Redesigning a nanobody against a Lentzea DUF4937 protein

The target was a DUF4937 domain-containing protein from Lentzea, or possibly one domain of it. Its site combined strand residues with neighbouring helices.

Target sequence: MLIKWVRCEVTDPAAFDRGQRGWGALAGLPGFLGQRGGWGEQGIAHVVAFWRSADDHAAFLAGPHDALAAAQRGTYGEIEVRLFEGDPALVASDLRCVTGEVVALEPSWTVPPAV

Starting nanobody sequence: QVQLVESGGGLVQAGGSLRLSCAVSGRIFGLLPEGWFRQAPGKEREFVATIILFMKKTLYADSVKGRFTISRDTAKNMVFLQMNSLKIEDTALYYCAVSLTYSSRSVYSPSLYNYWGQGTQVTVSS

Structure prediction before any mutation:
Amino acid sequence: MLIKWVRCEVTDPAAFDRGQRGWGALAGLPGFLGQRGGWGEQGIAHVVAFWRSADDHAAFLAGPHDALAAAQRGTYGEIEVRLFEGDPALVASDLRCVTGEVVALEPSWTVPPAV
Amino acid sequence: QVQLVESGGGLVQAGGSLRLSCAVSGRIFGLLPEGWFRQAPGKEREFVATIILFMKKTLYADSVKGRFTISRDTAKNMVFLQMNSLKIEDTALYYCAVSLTYSSRSVYSPSLYNYWGQGTQVTVSS
């Protein structure tokens, strides 16, 4: 299973938050297994997404990703994206094992897996 | 495991053109940066170009900007470097490299890239 970690050095927290709330469309996508996110230290935002396979994630990138990502362009300076093979069930709710710090979760950024 | 195989190197006269290819295979969890680096004898490995598919972004070293074009064939999982207006200074071993990490801060650095090909030699003669 695929774990995707996005780390942003946010420059406009209110605009970043508004854009991040728009990712709810993920809930219906094939192979989507959930997403959580929130604030770390010093204006860092973390988003961790879970996918059944790299193929499902690639289909997302080719389809709806760009429209969703556009809402957050210009709200952060530096960005880092990492991909891991791993089991989502082993990732604690504070996301520390992925991000290296405790994340203050934003409930409005949480996207549950598809039904 | 990811495997990279470069091809298309060779001997070319200054002002000429070459097209390098990189076949990417193995377990790939979504390619983030896919790039080209080069190393001349006695010099450090230097950044040439990278493509970041999920951002629809291409980046070039200043020394090659306007002469080289990086592109990708997603169906064939191949990365290309079209090299035009070649100069003697472009003579080097050219490496394809990919990473499972994108970093806007580090994308120009060889240390970001996890997987490397064996290289293909480009020699530009006068």
């Amino acid at each position: 299973m695929l774990i995707k970690w996005v780390r942003c050095e946010v420059t406009d927290p209110a605009a970043f938050d508004r854009g991040q709330r728009g990712w709810g469309a993920l809930a219906g996508l094939p192979g989507f297994l959930g997403q959580r996110g929130g604030w770390g230290e010093q204006g860092i935002a973390h988003v961790v997404a879970f996918w059944r396979s790299a193929d499902d994630h690639a289909a997302f990138l080719a389809g709806p990703h760009d429209a969703l990502a556009a809402a957050q362009r210009g709200t952060y300076g530096e960005i880092e994206v990492r991909l891991f093979e791993g089991d989502p069930a082993l990732v604690a709710s504070d996301l520390r094992c992925v991000t290296g710090e405790v994340v203050a979760l934003e409930p409005s950024w949480t996207v549950p897996p598809a039904v | 495991q990811v495997q990279l195989v470069e091809s298309g190197g060779g001997l070319v006269q200054a002002g000429g053109s070459l097209r390098l290819s990189c076949a990417v295979s193995g377990r790939i969890f979504g390619l983030l940066p896919e790039g080209w680096f080069r190393q001349a004898p006695g010099k450090e490995r230097e950044f040439v170009a990278t493509i970041i598919l999920f951002m629809k972004k291409t980046l070039y070293a200043d020394s090659v900007k306007g002469r080289f074009t990086i592109s990708r064939d997603t169906a064939k999982n191949m990365v290309f470097l079209q090299m035009n207006s070649l100069k003697i200074e472009d003579t080097a071993l050219y490496y394809c490299a990919v990473s499972l990490t994108y970093s806007s801060r580090s994308v120009y650095s060889p240390s970001l890239y996890n997987y490397w090909g064996q290289g293909t030699q480009v020699t530009v003669s006068s």

Numbering runs sequentially along each chain. Initially, the binder's CDR3 made backbone hydrogen bonds from Tyr102 and Ser104 to target Val81 and Ile79, respectively. Binder Phe29 and Leu32 in CDR1 rested on target Leu83, while Phe54 in CDR2 lay against target Leu61 and Val81.

All structures and effects here are unverified predictions from a structural model. Each trial made replacements in the parent, the best nanobody so far.

Trial 1. The p.Leu100Ile, p.Ser103Thr and p.Ser104Val variant was dropped, with far weaker predicted binding. It could not be placed reliably on the target. Valine lacks the hydroxyl through which binder Ser104 had bonded to target Glu78 and Ile79, and the branched replacements may have crowded CDR3, but neither effect was isolated.

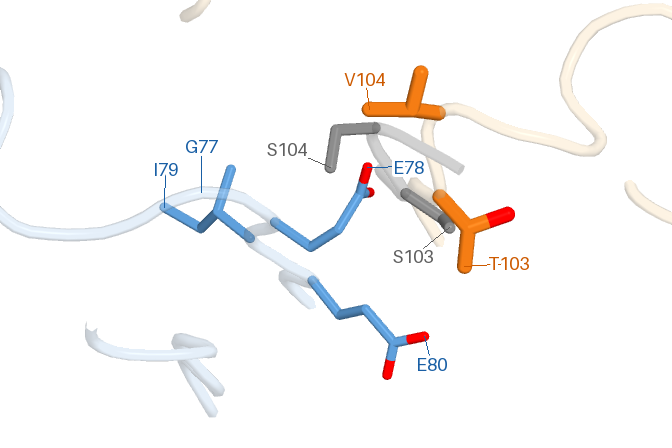
Replacements p.Ser104Val and p.Ser103Thr beside target Glu78, Ile79 and Glu80, with old side chains gray, new ones orange and target residues blue. Throughout, dashed lines are the polar contacts of just the one model drawn; only those that persist from model to model count as bonds in the text.

Trial 2. Think of p.Lys56Tyr, p.Ser104Trp and p.Arg105Trp as a large downgrade to predicted binding. No dependable pose emerged. Binder Lys56 and Arg105 had formed salt bridges with target Asp66 and Glu9, respectively, and uncharged aromatic rings probably suited those acidic partners poorly.

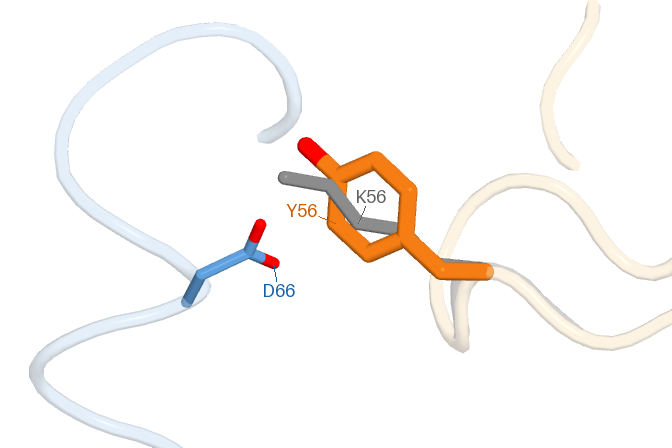
Replacement p.Lys56Tyr near target Asp66, with the variant overlaid on the parent's pose.

Trial 3. Judged against the parent, the p.Leu32Tyr, p.Lys56Tyr and p.Leu100Asp variant's modelled hold was looser. Binder Tyr56 lay against target Leu61, Ala62 and Asp66 and bonded to the Ala62 backbone, but the salt bridge disappeared. Binder Tyr32 still met target Leu83, which Asp100 only grazed. The added packing may not have repaid the lost charge pairing.

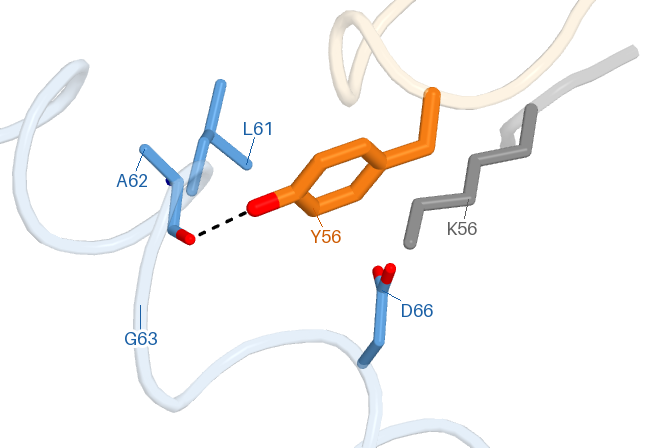
Replacement p.Lys56Tyr beside target Leu61, Ala62 and Asp66.

Trial 4. The p.Phe29Leu, p.Leu32Tyr and p.Thr101Leu variant was predicted to bind worse and was discarded. Binder Phe29 had covered target Leu2, Ala54 and Leu83, whereas Leu29 and Tyr32 only brushed the surface. Binder Arg27 also lost its salt bridge to target Glu85, suggesting a less snug CDR1.

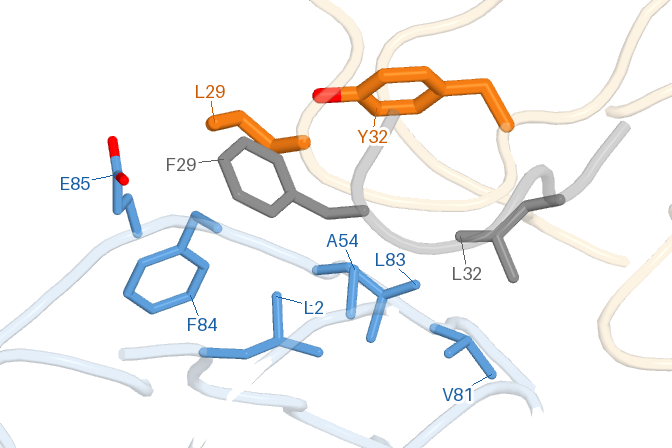
Replacements p.Phe29Leu and p.Leu32Tyr near target Leu2, Ala54, Leu83 and Glu85.

Trial 5. Think of p.Leu32Ile, p.Leu100Val and p.Ser104Arg as roughly neutral for predicted binding, so the parent stayed. Binder Val100 gained a backbone hydrogen bond with target Leu83, and Ile32 packed more broadly. Binder Arg104 gave up serine's hydroxyl bonds but kept the backbone pairing with target Ile79 and bonded to Gly77. Gains and losses may have cancelled.

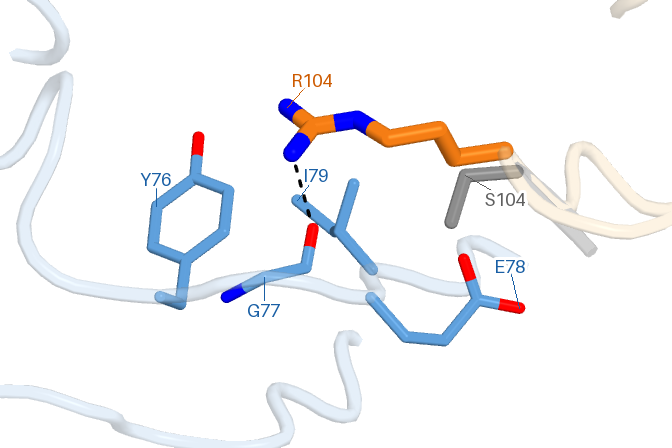
Replacement p.Ser104Arg beside target Gly77, Glu78 and Ile79.

Trial 6. With p.Ile28Ala, p.Leu100Ser and p.Tyr108Arg, the computed hold was firmer than the parent's, and all three were carried forward. Binder Ser100 made a backbone hydrogen bond with target Leu83, which leucine had scarcely reached. A smaller side chain may have let the backbones approach. Binder Ala28 and Arg108 had no lasting target contact, though indirect contributions remained possible.

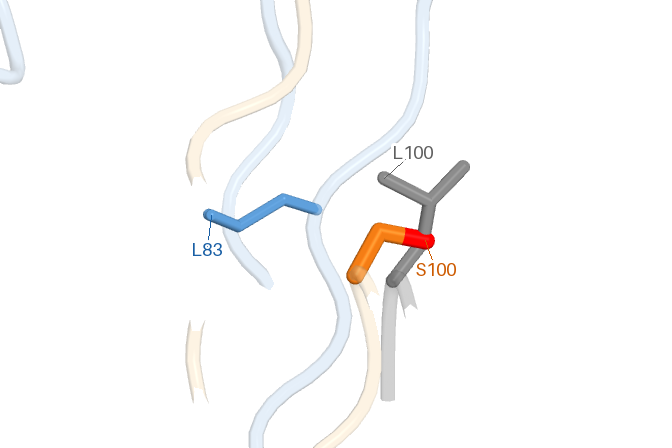
Replacement p.Leu100Ser beside target Leu83.

Trial 7. The p.Ala28Thr, p.Leu32Val and p.Ser104Ala variant was rejected, with much poorer predicted binding. Its placement was uncertain. Alanine could not reproduce binder Ser104's side-chain bonds to target Glu78 and Ile79, and the shorter Val32 may have reached target Val81 and Leu83 less well.

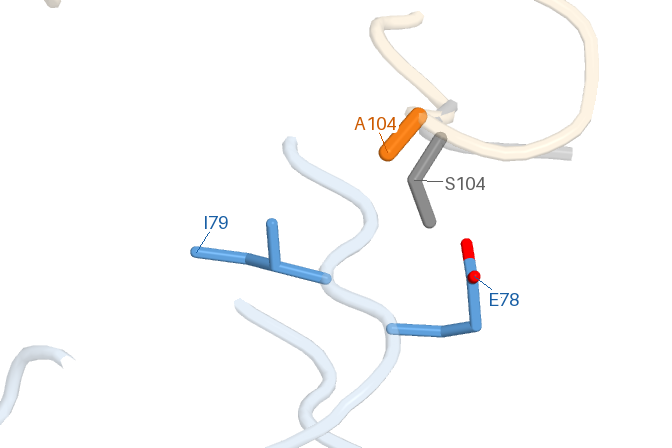
Replacement p.Ser104Ala beside target Glu78 and Ile79.

Trial 8. Together, p.Arg27Leu, p.Phe54Ala and p.Thr101Pro were a large downgrade to modelled binding. The model settled on no trustworthy arrangement. Alanine removed the ring that had touched target Leu61, His65 and Val81, while proline may have distorted the binder's backbone where it paired with the target strand.

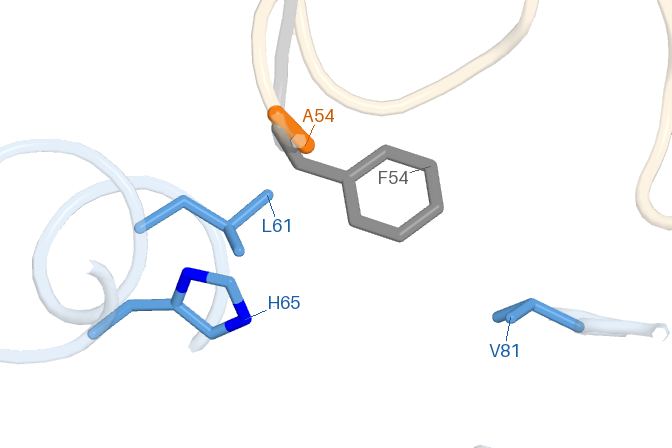
Replacement p.Phe54Ala near target Leu61, His65 and Val81, with the variant overlaid on the parent's pose.

Trial 9. Compared with the parent, the p.Thr58Pro, p.Arg108Tyr and p.Ser109Asp variant had a far looser predicted hold. None of these positions steadily touched the target before or after, so the contacts did not explain the result.

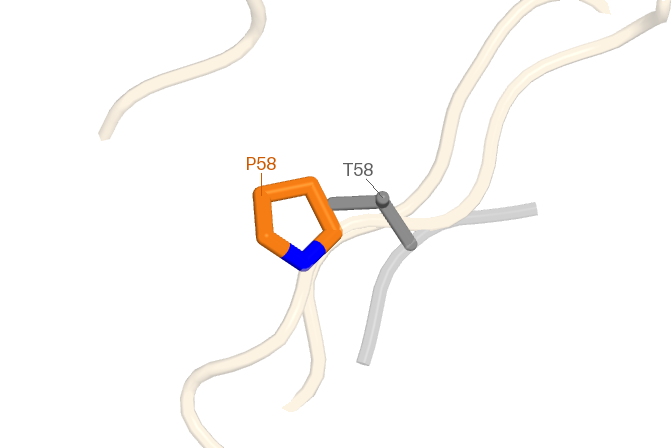
Replacement p.Thr58Pro, with no target residue near enough to draw.

Trial 10. The p.Phe29Pro and p.Pro33Thr variant was a keeper, predicted to bind better, and became the parent. Binder Phe29 had by then only skimmed the target, whereas Pro29 nestled against target Leu83 and Phe84. Binder Thr33 made no steady contact, but Ser100 added a side-chain hydrogen bond to the target's Leu83 backbone. Relocating proline may have reshaped CDR1, although neither replacement was tested alone.

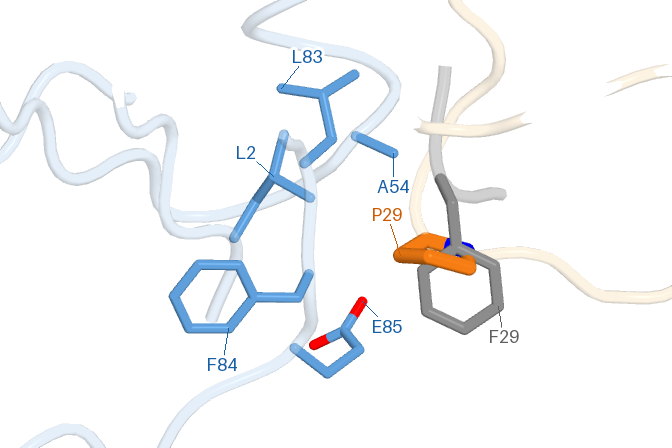
Replacement p.Phe29Pro near target Leu83, Phe84 and Glu85.

Trial 11. Think of p.Gly30Gln, p.Leu32Ile and p.Ser104Gln as a major downgrade to expected binding. Binder Gln30 gained a hydrogen bond to target His57. However, binder Gln104 lacked serine's contacts with target Glu78, and binder Tyr102 stopped packing against target Ile79. Losses along the strand may have outweighed the additions.

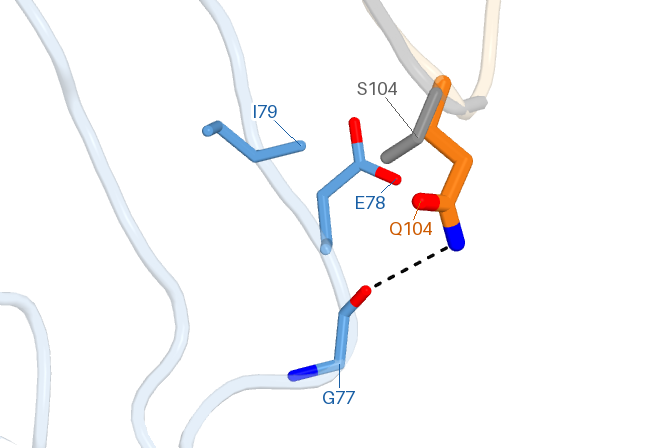
Replacement p.Ser104Gln beside target Gly77, Glu78 and Ile79.

Trial 12. Judged against the parent, the p.Leu32Met and p.Ser100Gln variant's predicted hold was looser. Both positions kept their contacts while others shifted: binder Pro29 exchanged target Leu83 for Glu85, and binder Ser104 no longer packed against target Glu78. With gains elsewhere too, the contacts offered no clear cause.

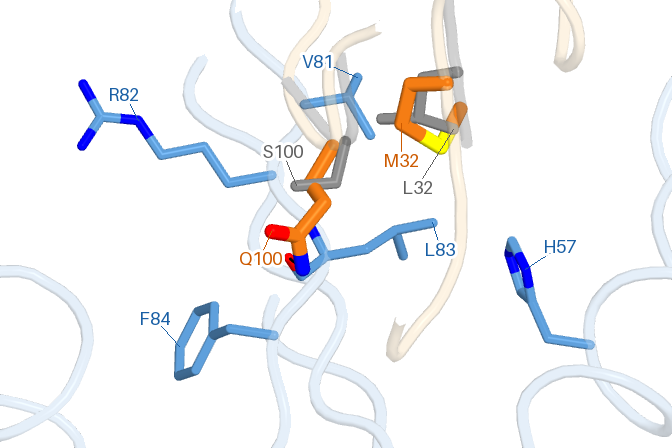
Replacements p.Ser100Gln and p.Leu32Met near target Val81, Arg82 and Leu83.

Trial 13. The p.Leu32Trp and p.Phe54Met variant was dropped, its computed binding far worse. Binder Trp32 additionally reached target Lys4, but binder Met54 retained only target Leu61, losing the Val81 packing and a backbone hydrogen bond to His65. Flexible methionine probably bridged helix and strand less well than phenylalanine, though tryptophan's bulk may also have mattered.

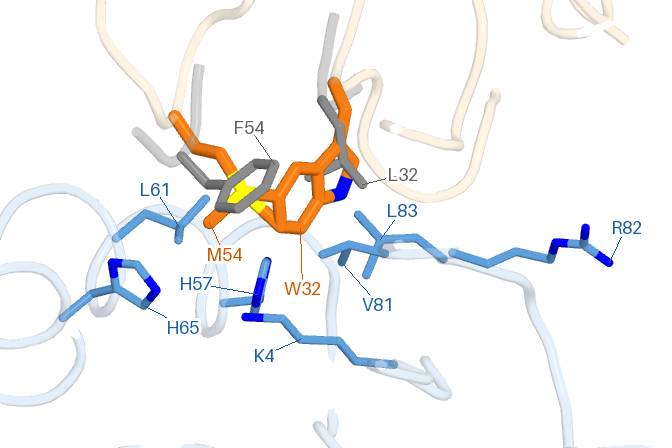
Replacements p.Leu32Trp and p.Phe54Met near target Lys4, Leu61, His65 and Val81.

Trial 14. The pair p.Ser100Asp and p.Thr101Val amounted to a downgrade in predicted binding. Binder Val101 leaned on target Arg82. Binder Asp100 kept the backbone pairing with target Leu83 but lost the side-chain bond, plausibly because charged aspartate, unlike serine or glutamine, has no side-chain hydrogen to donate.

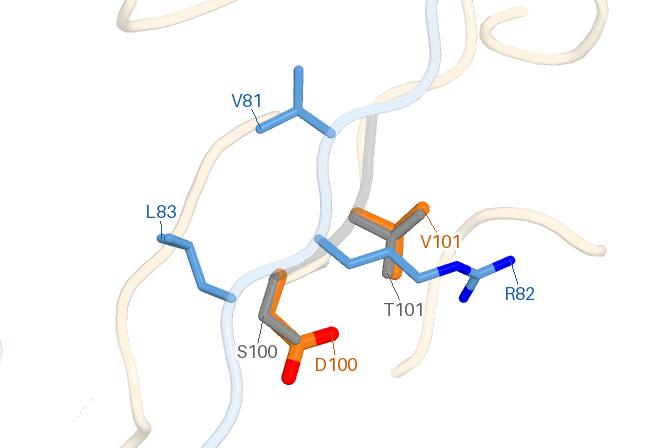
Replacements p.Ser100Asp and p.Thr101Val beside target Val81, Arg82 and Leu83.

Trial 15. With p.Pro29Met, p.Tyr102Val and p.Arg105Asn, the modelled hold was far looser than the parent's. Binder Met29 met target Glu85 instead of Leu83 and Phe84. Binder Val102 kept its backbone bond but no longer covered target Ile79, and neutral Asn105 could not form the salt bridge to target Glu9. Any of these losses could have contributed.

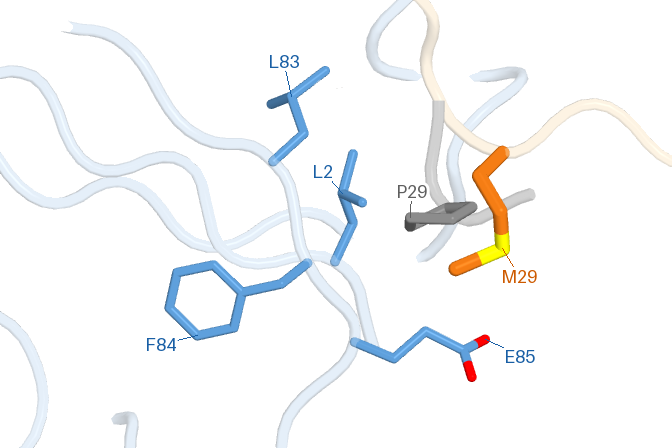
Replacement p.Pro29Met near target Leu83, Phe84 and Glu85.

Trial 16. The p.Pro29Phe, p.Glu34Met and p.Thr101Ile variant brought no clear gain or loss in predicted binding, leaving the parent in place. Binder Phe29 rested on target Phe84 and Glu85, binder Ile101 met target Arg82, and binder Met34 had no stable contact. Proline at position 29 therefore seemed dispensable, at least alongside these replacements.

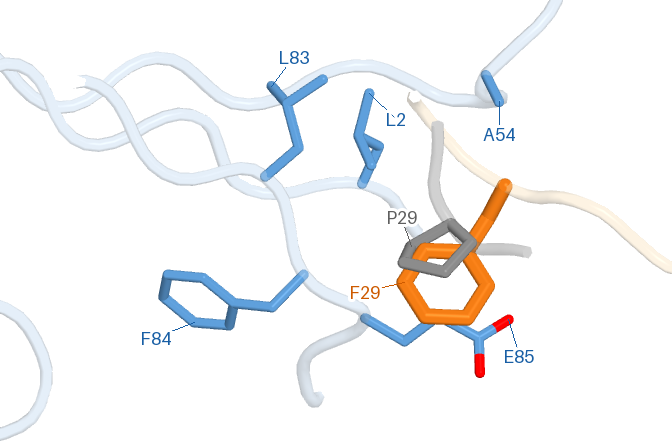
Replacement p.Pro29Phe near target Leu83, Phe84 and Glu85.

The best design overall came from trial 10 and carried p.Ile28Ala, p.Phe29Pro, p.Pro33Thr, p.Leu100Ser and p.Tyr108Arg. It was predicted to bind far better than the starting nanobody, with a confidently modelled interface.

Final nanobody sequence: QVQLVESGGGLVQAGGSLRLSCAVSGRAPGLLTEGWFRQAPGKEREFVATIILFMKKTLYADSVKGRFTISRDTAKNMVFLQMNSLKIEDTALYYCAVSSTYSSRSVRSPSLYNYWGQGTQVTVSS

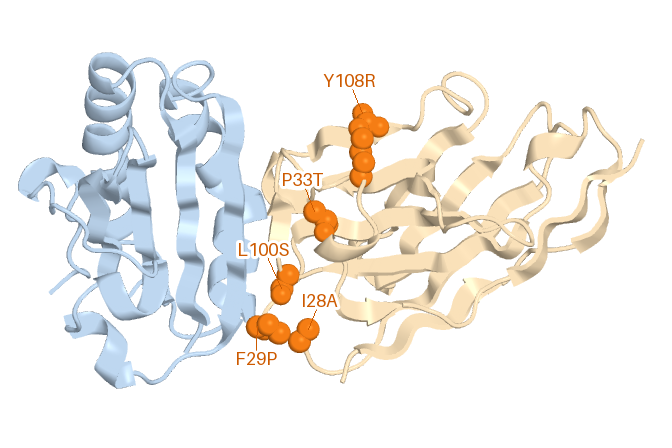
The whole final complex, with the target pale blue, the binder pale orange and side chains that differ from the start as orange spheres.

Against this target, the predictions favored a CDR3 that paired its backbone with the target strand, joining binder positions 100, 102 and 104 to target Leu83, Val81 and Ile79. The preferred side chains were a small hydrogen-bond donor at 100, tyrosine at 102 to cover target Ile79, and serine at 104 to engage target Glu78, although arginine was tolerated there in one combination.

Around that strand, the predictions favored hydrophobic packing flanked by positive charge. That meant proline or phenylalanine at binder position 29 against target Phe84, a leucine-sized side chain at 32 against target Val81 and Leu83, and an aromatic ring at 54 between target Leu61 and Val81. Binder Lys56 and Arg105 supplied the charges opposite target Asp66 and Glu9.

The predictions argued against removing those charges or the rings at 54 and 102, placing aspartate at 100, or introducing large aromatics at 32 or nonpolar residues at 104. Because every trial combined replacements, each preference for a single position remained an inference.